User: My target is the bacterial flagellar assembly factor FliW: MLDLETNYTDQNFAGITMPKAEEVSNNVITLKTRFGVMEIDRDKTIKLPQGIVGFSEYKEYGLSVPSHALLDGYMLLQSVDEADLTFILKPYDLSSGEIEDKDLAGAMNQYAIAPENLAIMLVTTLRQTPDSIQKTVNLRAPVFIDTEKKQAWQHILNSEKYNVRHPVH

My starting design is a 75-residue minibinder: MKELAKKVLKQFIKDFAEEYGVKDEEELKEDFYQVGIIIDFSKKKIEQGKFEEVIKNLKMYHKLEFGVPLDPDKN

Structure prediction before any mutation:
């Protein structure tokens, strides 16, 4: 494999950016996905006790940053148990006001998430046409993450004002 | 259970194709990545005999997207 030198190019195998190989190989899950080869640190997985809607049996995921320019500002939520199951997530900007404070507080209270530990991610759908890529996010069912407990829940908001296919750019 | 799962998947594809304004499953999967994943997963799990799992997951996903339950007998 020419890219075994690639262990060097992707992760700077010459040791510049990564600890020694045994630390990486001992705790890393390697998955061949449609977004490329992903390495997930077993100690940094996120547990979703209820899974994602439509995929409830998959409860353990790794979170990573895609290298593709079209996904700049997005993250990938990759199942550790199924290489073909990857979600594209857009971080929600808490200052945007798109989700009302009462609905945020309701979800945080339901899952006992302290404000300082909260991250919110929106499941993203891509529509590719010959001329463009259209992106929508599911604002109706955000993923609420407790970053301290490394647990998350896809929470369905109780208002029809939130669009399951909310446009973004 | 196999026939019900197949019927649920067939209706799932019809409902999403109609909602997204595309003609068939092929165009649906090419244009809408996440929907394509759940369709392909469902087909594979039907081959594996995991019918109840397929039915549950498709109905949950459909209900989130449409706000109403999937009706496998809808024409």
């Amino acid at each position: 494999m020419l890219d075994l030198e690639t262990n060097y190019t992707d992760q700077n195998f010459a040791g510049i950016t990564m600890p020694k190989a045994e630390e990486v190989s001992n705790n890393v899950i390697t998955l061949k996905t449609r977004f490329g080869v992903m390495e997930i640190d077993r100690d940094k997985t996120i547990k979703l006790p209820q899974g994602i809607v439509g995929f409830s049996e998959y409860k353990e995921y790794g979170l990573s940053v895609p290298s593709h320019a079209l996904l700049d500002g997005y993250m990938l939520l990759q199942s550790v148990d199924e290489a073909d199951l990857t979600f594209i997530l857009k971080p929600y900007d808490l200052s945007s006001g798109e989700i009302e404070d009462k609905d945020l507080a309701g979800a945080m209270n339901q899952y006992a998430i302290a404000p300082e530990n909260l991250a919110i991610m929106l499941v993203t759908t891509l529509r590719q046409t010959p001329d463009s890529i259209q992106k929508t996010v599911n604002l109706r069912a955000p993923v609420f993450i407790d970053t301290e407990k490394k647990q998350a829940w896809q929470h369905i908001l109780n208002s029809e004002k939130y669009n399951v296919r909310h446009p973004v750019h | 259970m196999k026939e019900l799962a197949k019927k649920v998947l067939k209706q799932f594809i019809k409902d999403f194709a109609e909602e997204y304004g595309v003609k068939d499953e092929e165009e649906l999967k090419e244009d809408f990545y996440q929907v394509g994943i759940i369709i392909d997963f469902s087909k594979k799990k039907i081959e594996q005999g995991k019918f109840e799992e397929v039915i549950k997951n498709l109905k949950m996903y459909h209900k989130l997207e449409f706000g109403v339950p999937l009706d496998p007998d809808k024409n």

How does it sit on the target?

Advisor: The structures and outcomes described here are computed predictions, unverified by measurement. The binder docks mainly through helices 3 and 4. Its I37, I38 and F41 gather around target F55, while L64 rests against target V53, A141, I156 and V164. Binder N57 and Y61 meet the target loop at G54, and binder E19 and E65 form salt bridges with target R165.

User: If F41Y were made in the binder, would binding suffer?

Advisor: Yes, predicted binding would suffer. In helix 3, F41 lies against target F55, Y58, E82, D84 and L85. Tyrosine keeps these neighbours and adds a hydrogen bond to the L85 backbone, while binder D31 loses its backbone bond to target Q128. The new bond may not repay the cost of taking a hydroxyl out of water.

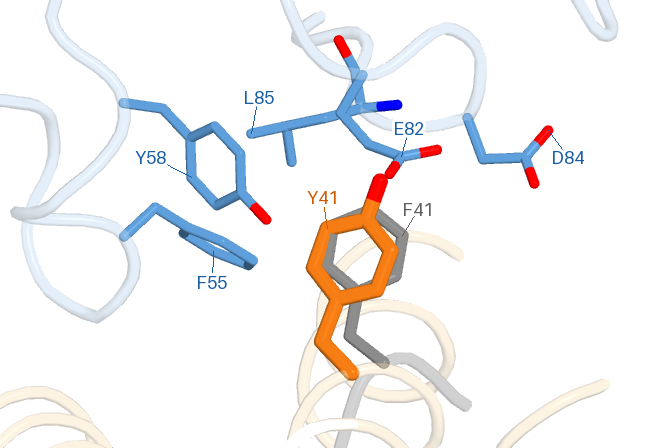
F41Y, with the old side chain in gray, the new one in orange and target F55, Y58, E82, D84 and L85 in blue. Throughout, dashed lines are the polar contacts of just the one model drawn; some don't hold up in repeat predictions, and the text doesn't count them.

User: Is binding better after N57Y, or not?

Advisor: It's predicted to be far worse. N57, in helix 4, hydrogen-bonds to target E57 and the backbone of target G54. The mutant has no reliable docked position, so I can only infer that the ring is too bulky beside this loop.

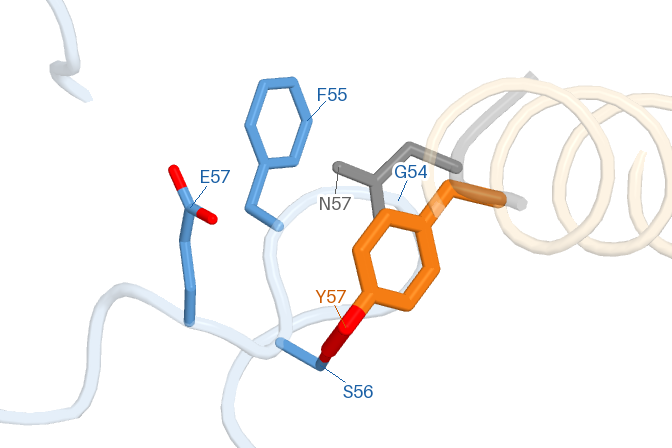
N57Y beside target G54, F55, S56 and E57.

User: Is the E65G mutant a weaker or stronger partner for the target?

Advisor: Much weaker, the prediction suggests, and its placement is uncertain. Glycine removes the carboxylate that pairs with target R165, and its flexibility may also loosen helix 4.

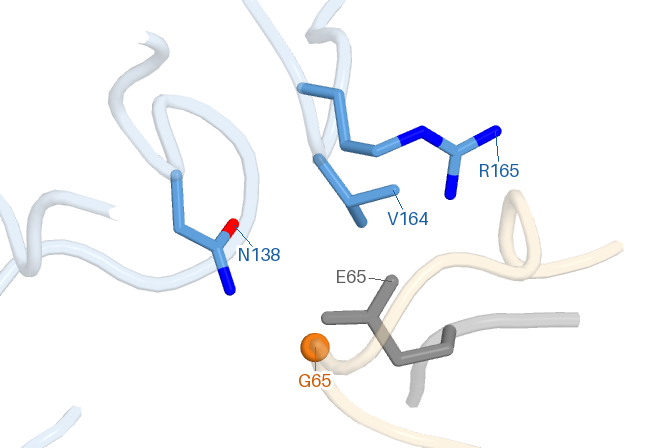
E65G overlaid on the earlier design's pose, with target N138, V164 and R165.

User: Would you expect I38R/Y61P to destabilise the complex?

Advisor: Yes, it is likely to be greatly destabilised. Binder I38 touches target F55 and binder Y61 touches target G54, but the mutant finds no convincing fit. Arginine brings charge to a hydrophobic contact, and proline can break helix 4. Either or both could be responsible.

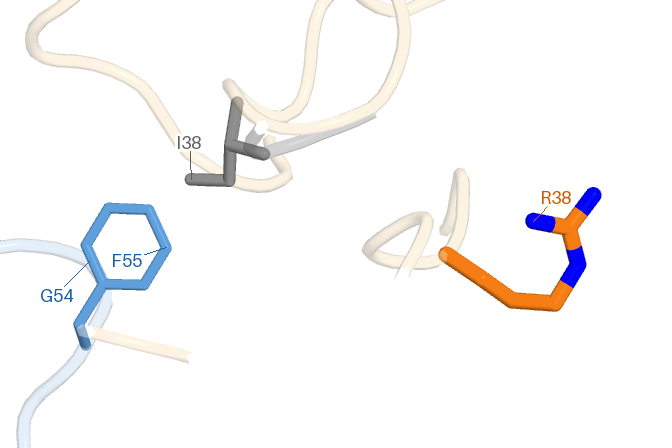
I38R from I38R/Y61P, overlaid on the earlier design's pose, with target G54 and F55.

User: So if I introduce N57D, does binding go down?

Advisor: No, predicted binding goes up. Aspartate stays against target G54 but trades asparagine's hydrogen bonds for bonds to the side chain and backbone of target S56. A compact acceptor seems to suit this loop, even with target E57 nearby. Among other shifts, binder Y33 gains a bond to the backbone of target D84. This becomes the best design so far.

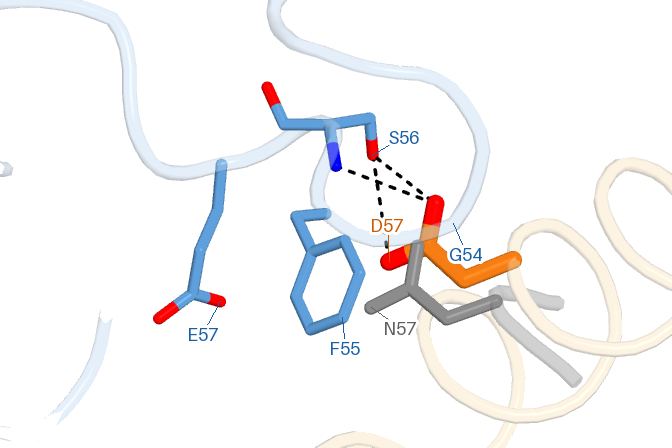
N57D with target G54, F55, S56 and E57.

User: If K56R were added to that, would binding suffer?

Advisor: Yes, it is expected to suffer. K56, in helix 4, only grazes target S56. Arginine hydrogen-bonds to that serine, but binder D57 loses its bond to the serine's backbone, and bonds from binder Y33 and Q34 shift or vanish. The added contact may disturb a better arrangement.

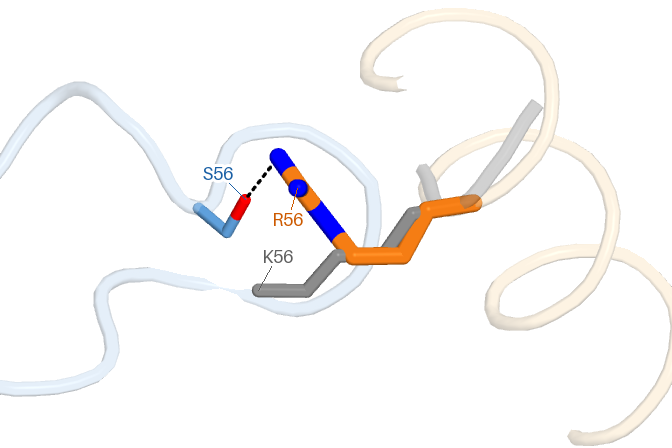
K56R next to target S56.

User: Is binding better after F32D, or not?

Advisor: Far better in the prediction, so F32D joins N57D. This binder loop residue gives up packing against target R127, and the aspartate merely brushes target T125. Meanwhile, binder Y20 settles against R127 and binder Q34 against target F55. The gain may come from that rearrangement, or from negative charge near an arginine.

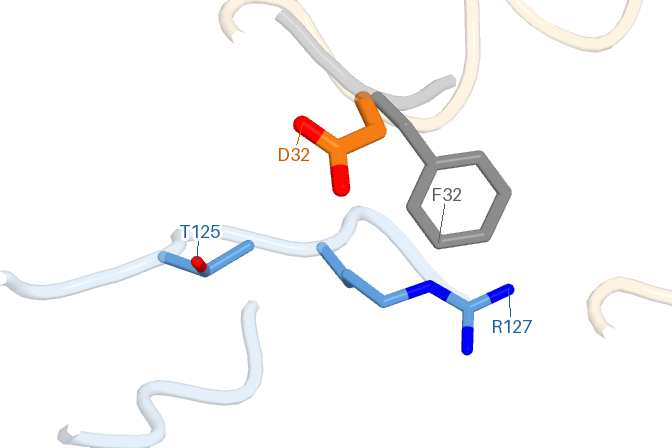
F32D with target T125 and R127.

User: Is the Y33S mutant a weaker or stronger partner?

Advisor: Much weaker, by prediction. Y33, in helix 3, lies against target R34 and hydrogen-bonds to the backbone of target D84. Serine keeps a hydroxyl but apparently lacks the reach, making only faint contact with target L126. A new salt bridge from binder D32 to target R165 does not compensate.

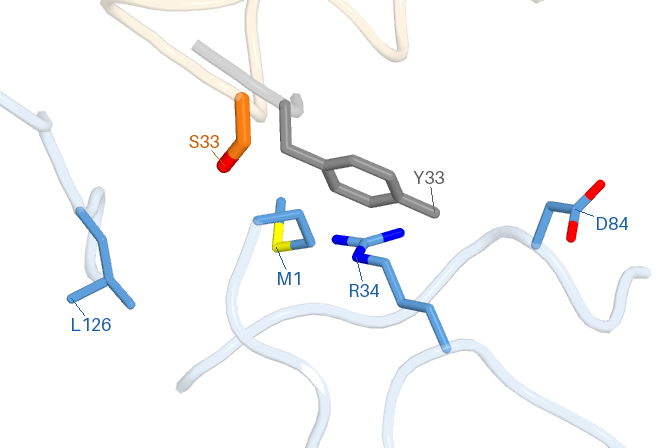
Y33S with target M1, R34, D84 and L126.

User: Would you expect F41Y to destabilise the complex now that F32D/N57D is in place?

Advisor: Yes, it is likely destabilised again. Here F41 contacts target F55, Y58, E82 and L85, whereas tyrosine retains only F55 and Y58. Both backgrounds suggest that this site prefers a ring without a hydroxyl.

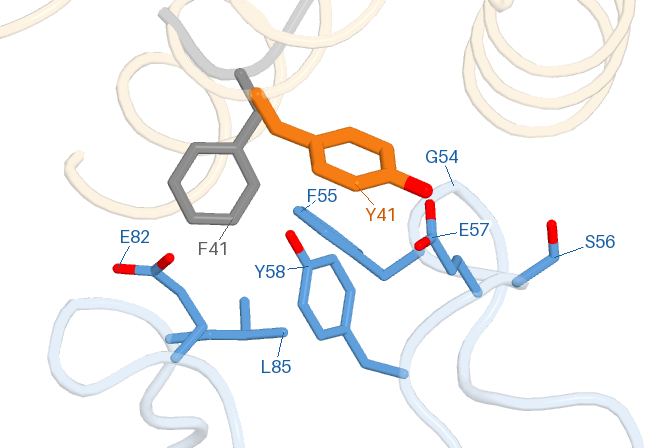
F41Y among target residues including F55, Y58, E82 and L85.

User: So if I introduce Q34S, does binding go down?

Advisor: Yes, computed binding drops. From helix 3, Q34 reaches target F55 and F87, while serine only skims target F55 and T125. It is probably too short to cover the two rings.

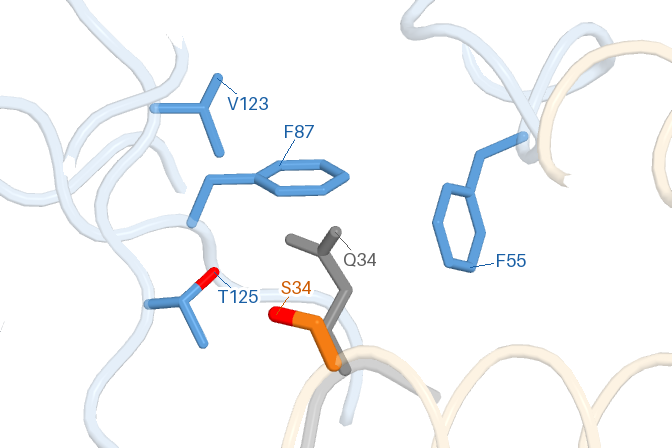
Q34S with target F55, F87, V123 and T125.

User: If I38L were made, would binding suffer?

Advisor: No, modelled binding would improve, so I38L is carried forward. Both side chains sit against target G54 and F55, and binder Y61 gains contact with target V53. Leucine's branching may fit better or favor helix 3, though its own contacts don't explain the gain.

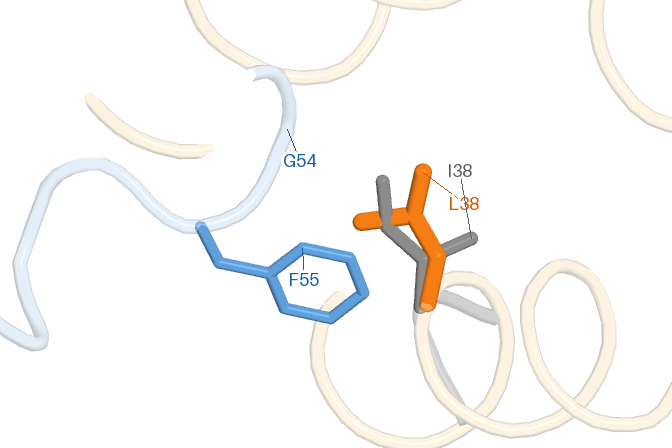
I38L beside target G54 and F55.

User: Is binding better after K45Y/K56S, or not?

Advisor: Not better; it's predicted to be about unchanged, so neither substitution is kept. In helix 3, position 45 exchanges a salt bridge with target E57 for packing against target E57 and Y58 and a hydrogen bond to Y58. Binder position 56 loses its light touch on target S56, and binder K44 gains a salt bridge with target E82. The gains and losses may cancel.

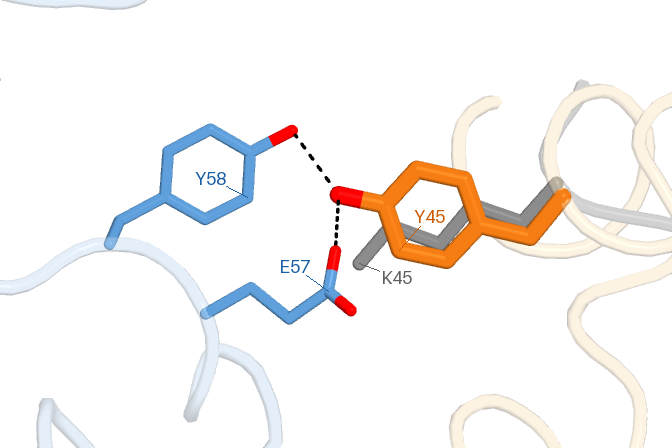
K45Y from K45Y/K56S, with target E57 and Y58.

User: Is the M60A/F66L mutant a weaker or stronger partner?

Advisor: Stronger, the prediction suggests, making it the best design so far. Both positions are in helix 4. M60 grazes target V53 and I156, alanine grazes only V53, and neither residue at 66 has lasting target contact. Binder E65 gains hydrogen bonds to target N138 and R165, while binder L38 and Y61 lose some packing. Smaller side chains may let the helix settle differently, but neither substitution can be credited alone.

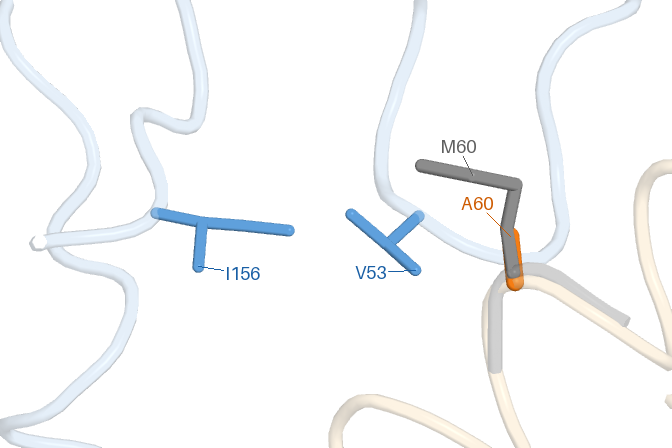
M60A from M60A/F66L, with target V53 and I156.

User: Would you expect E30R to destabilise the complex?

Advisor: No, stability likely stays about the same, and E30 is retained. This helix 2 glutamate has no persistent target contact, and arginine scarcely reaches target Q128. Binder Y20 gains contacts with target R165, perhaps offsetting the loss of binder E19's salt bridge and E65's hydrogen bonds.

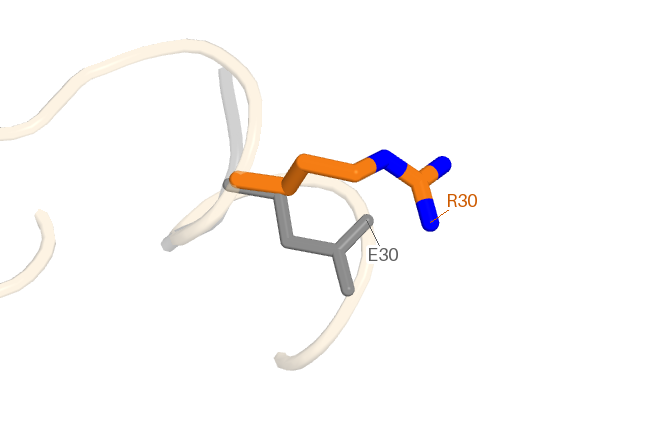
E30R, with no target residue close enough to be drawn.

User: So if I introduce Q34E, does binding go down?

Advisor: No, it is predicted to hold steady, so Q34 stays. Glutamate is similar in size and lies against the same target F55 and F87. Elsewhere, binder Y20 and D32 gain bonds to target R165 as binder E19 and E65 lose some, with no clear net effect.

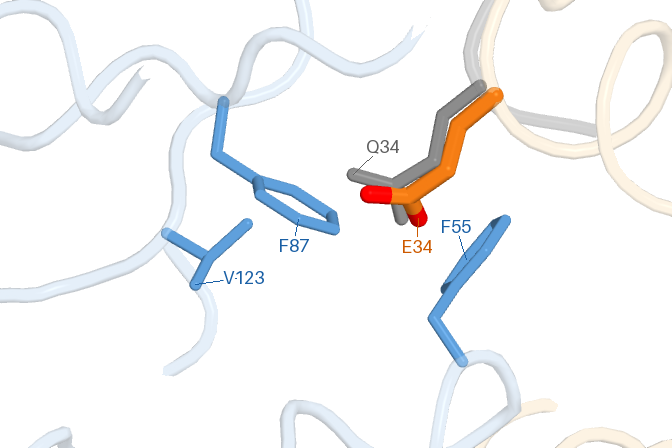
Q34E with target F55, F87 and V123.

User: If Q34L/I37V were made, would binding suffer?

Advisor: No, it would be expected to stay about level, and the pair is not adopted. Leucine preserves glutamine's contacts with target F55 and F87. One helical turn along, either residue at 37 only brushes target F55, D84 and L85. Together with Q34S and Q34E, this suggests that reach matters more than polarity at binder position 34.

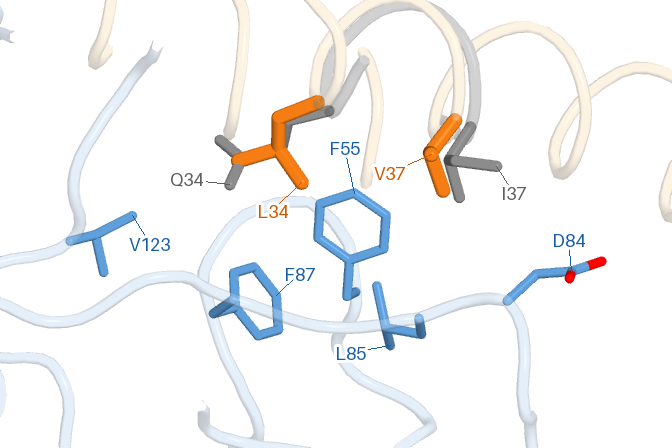
Q34L/I37V with target F55, D84, L85, F87 and V123.

User: Is binding better after D57A, or not?

Advisor: It's predicted to be far worse. Alanine still touches target G54 but loses aspartate's packing and hydrogen bonds with target S56. Binder K50 also loses its salt bridge to target E57, and binder L64 its contact with target R140. Since aspartate outdoes asparagine, and both tyrosine and alanine fare badly, this position seems to need a compact hydrogen-bond acceptor.

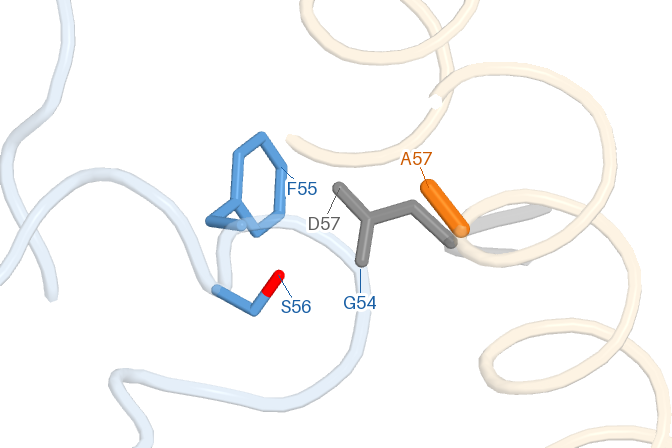
D57A with target G54, F55 and S56.

User: Which design is best overall?

Advisor: The F32D/I38L/N57D/M60A/F66L design, which is predicted to bind far better than the start: MKELAKKVLKQFIKDFAEEYGVKDEEELKEDDYQVGILIDFSKKKIEQGKFEEVIKDLKAYHKLELGVPLDPDKN

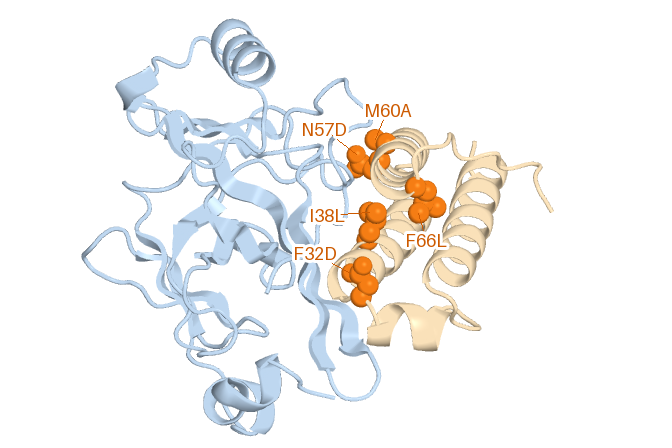
The whole final complex, with the target in pale blue, the binder in pale orange and the side chains that differ from the start as orange spheres.

User: What does this target want from a binder?

Advisor: The predictions favor nonpolar packing around target F55, from binder F41 and L38, supported by a side chain at 34 long enough to reach target F87 too. They favor aspartate at binder 57 to hydrogen-bond with target S56, tyrosine at 33 to reach target R34 and D84, and aspartate over phenylalanine at 32. In helix 4, they favor E65 facing target R165, and A60 with L66 as a pair. Binder L64 covers the hydrophobic patch around target V53 and I156, though no substitution tests it.

Binder positions 30, 37 and 45 appear tolerant of the changes tried. The predictions argue against tyrosine at 41, serine at 33 or 34, arginine at 56, tyrosine or alanine at 57, glycine at 65, and arginine at 38 combined with proline at 61.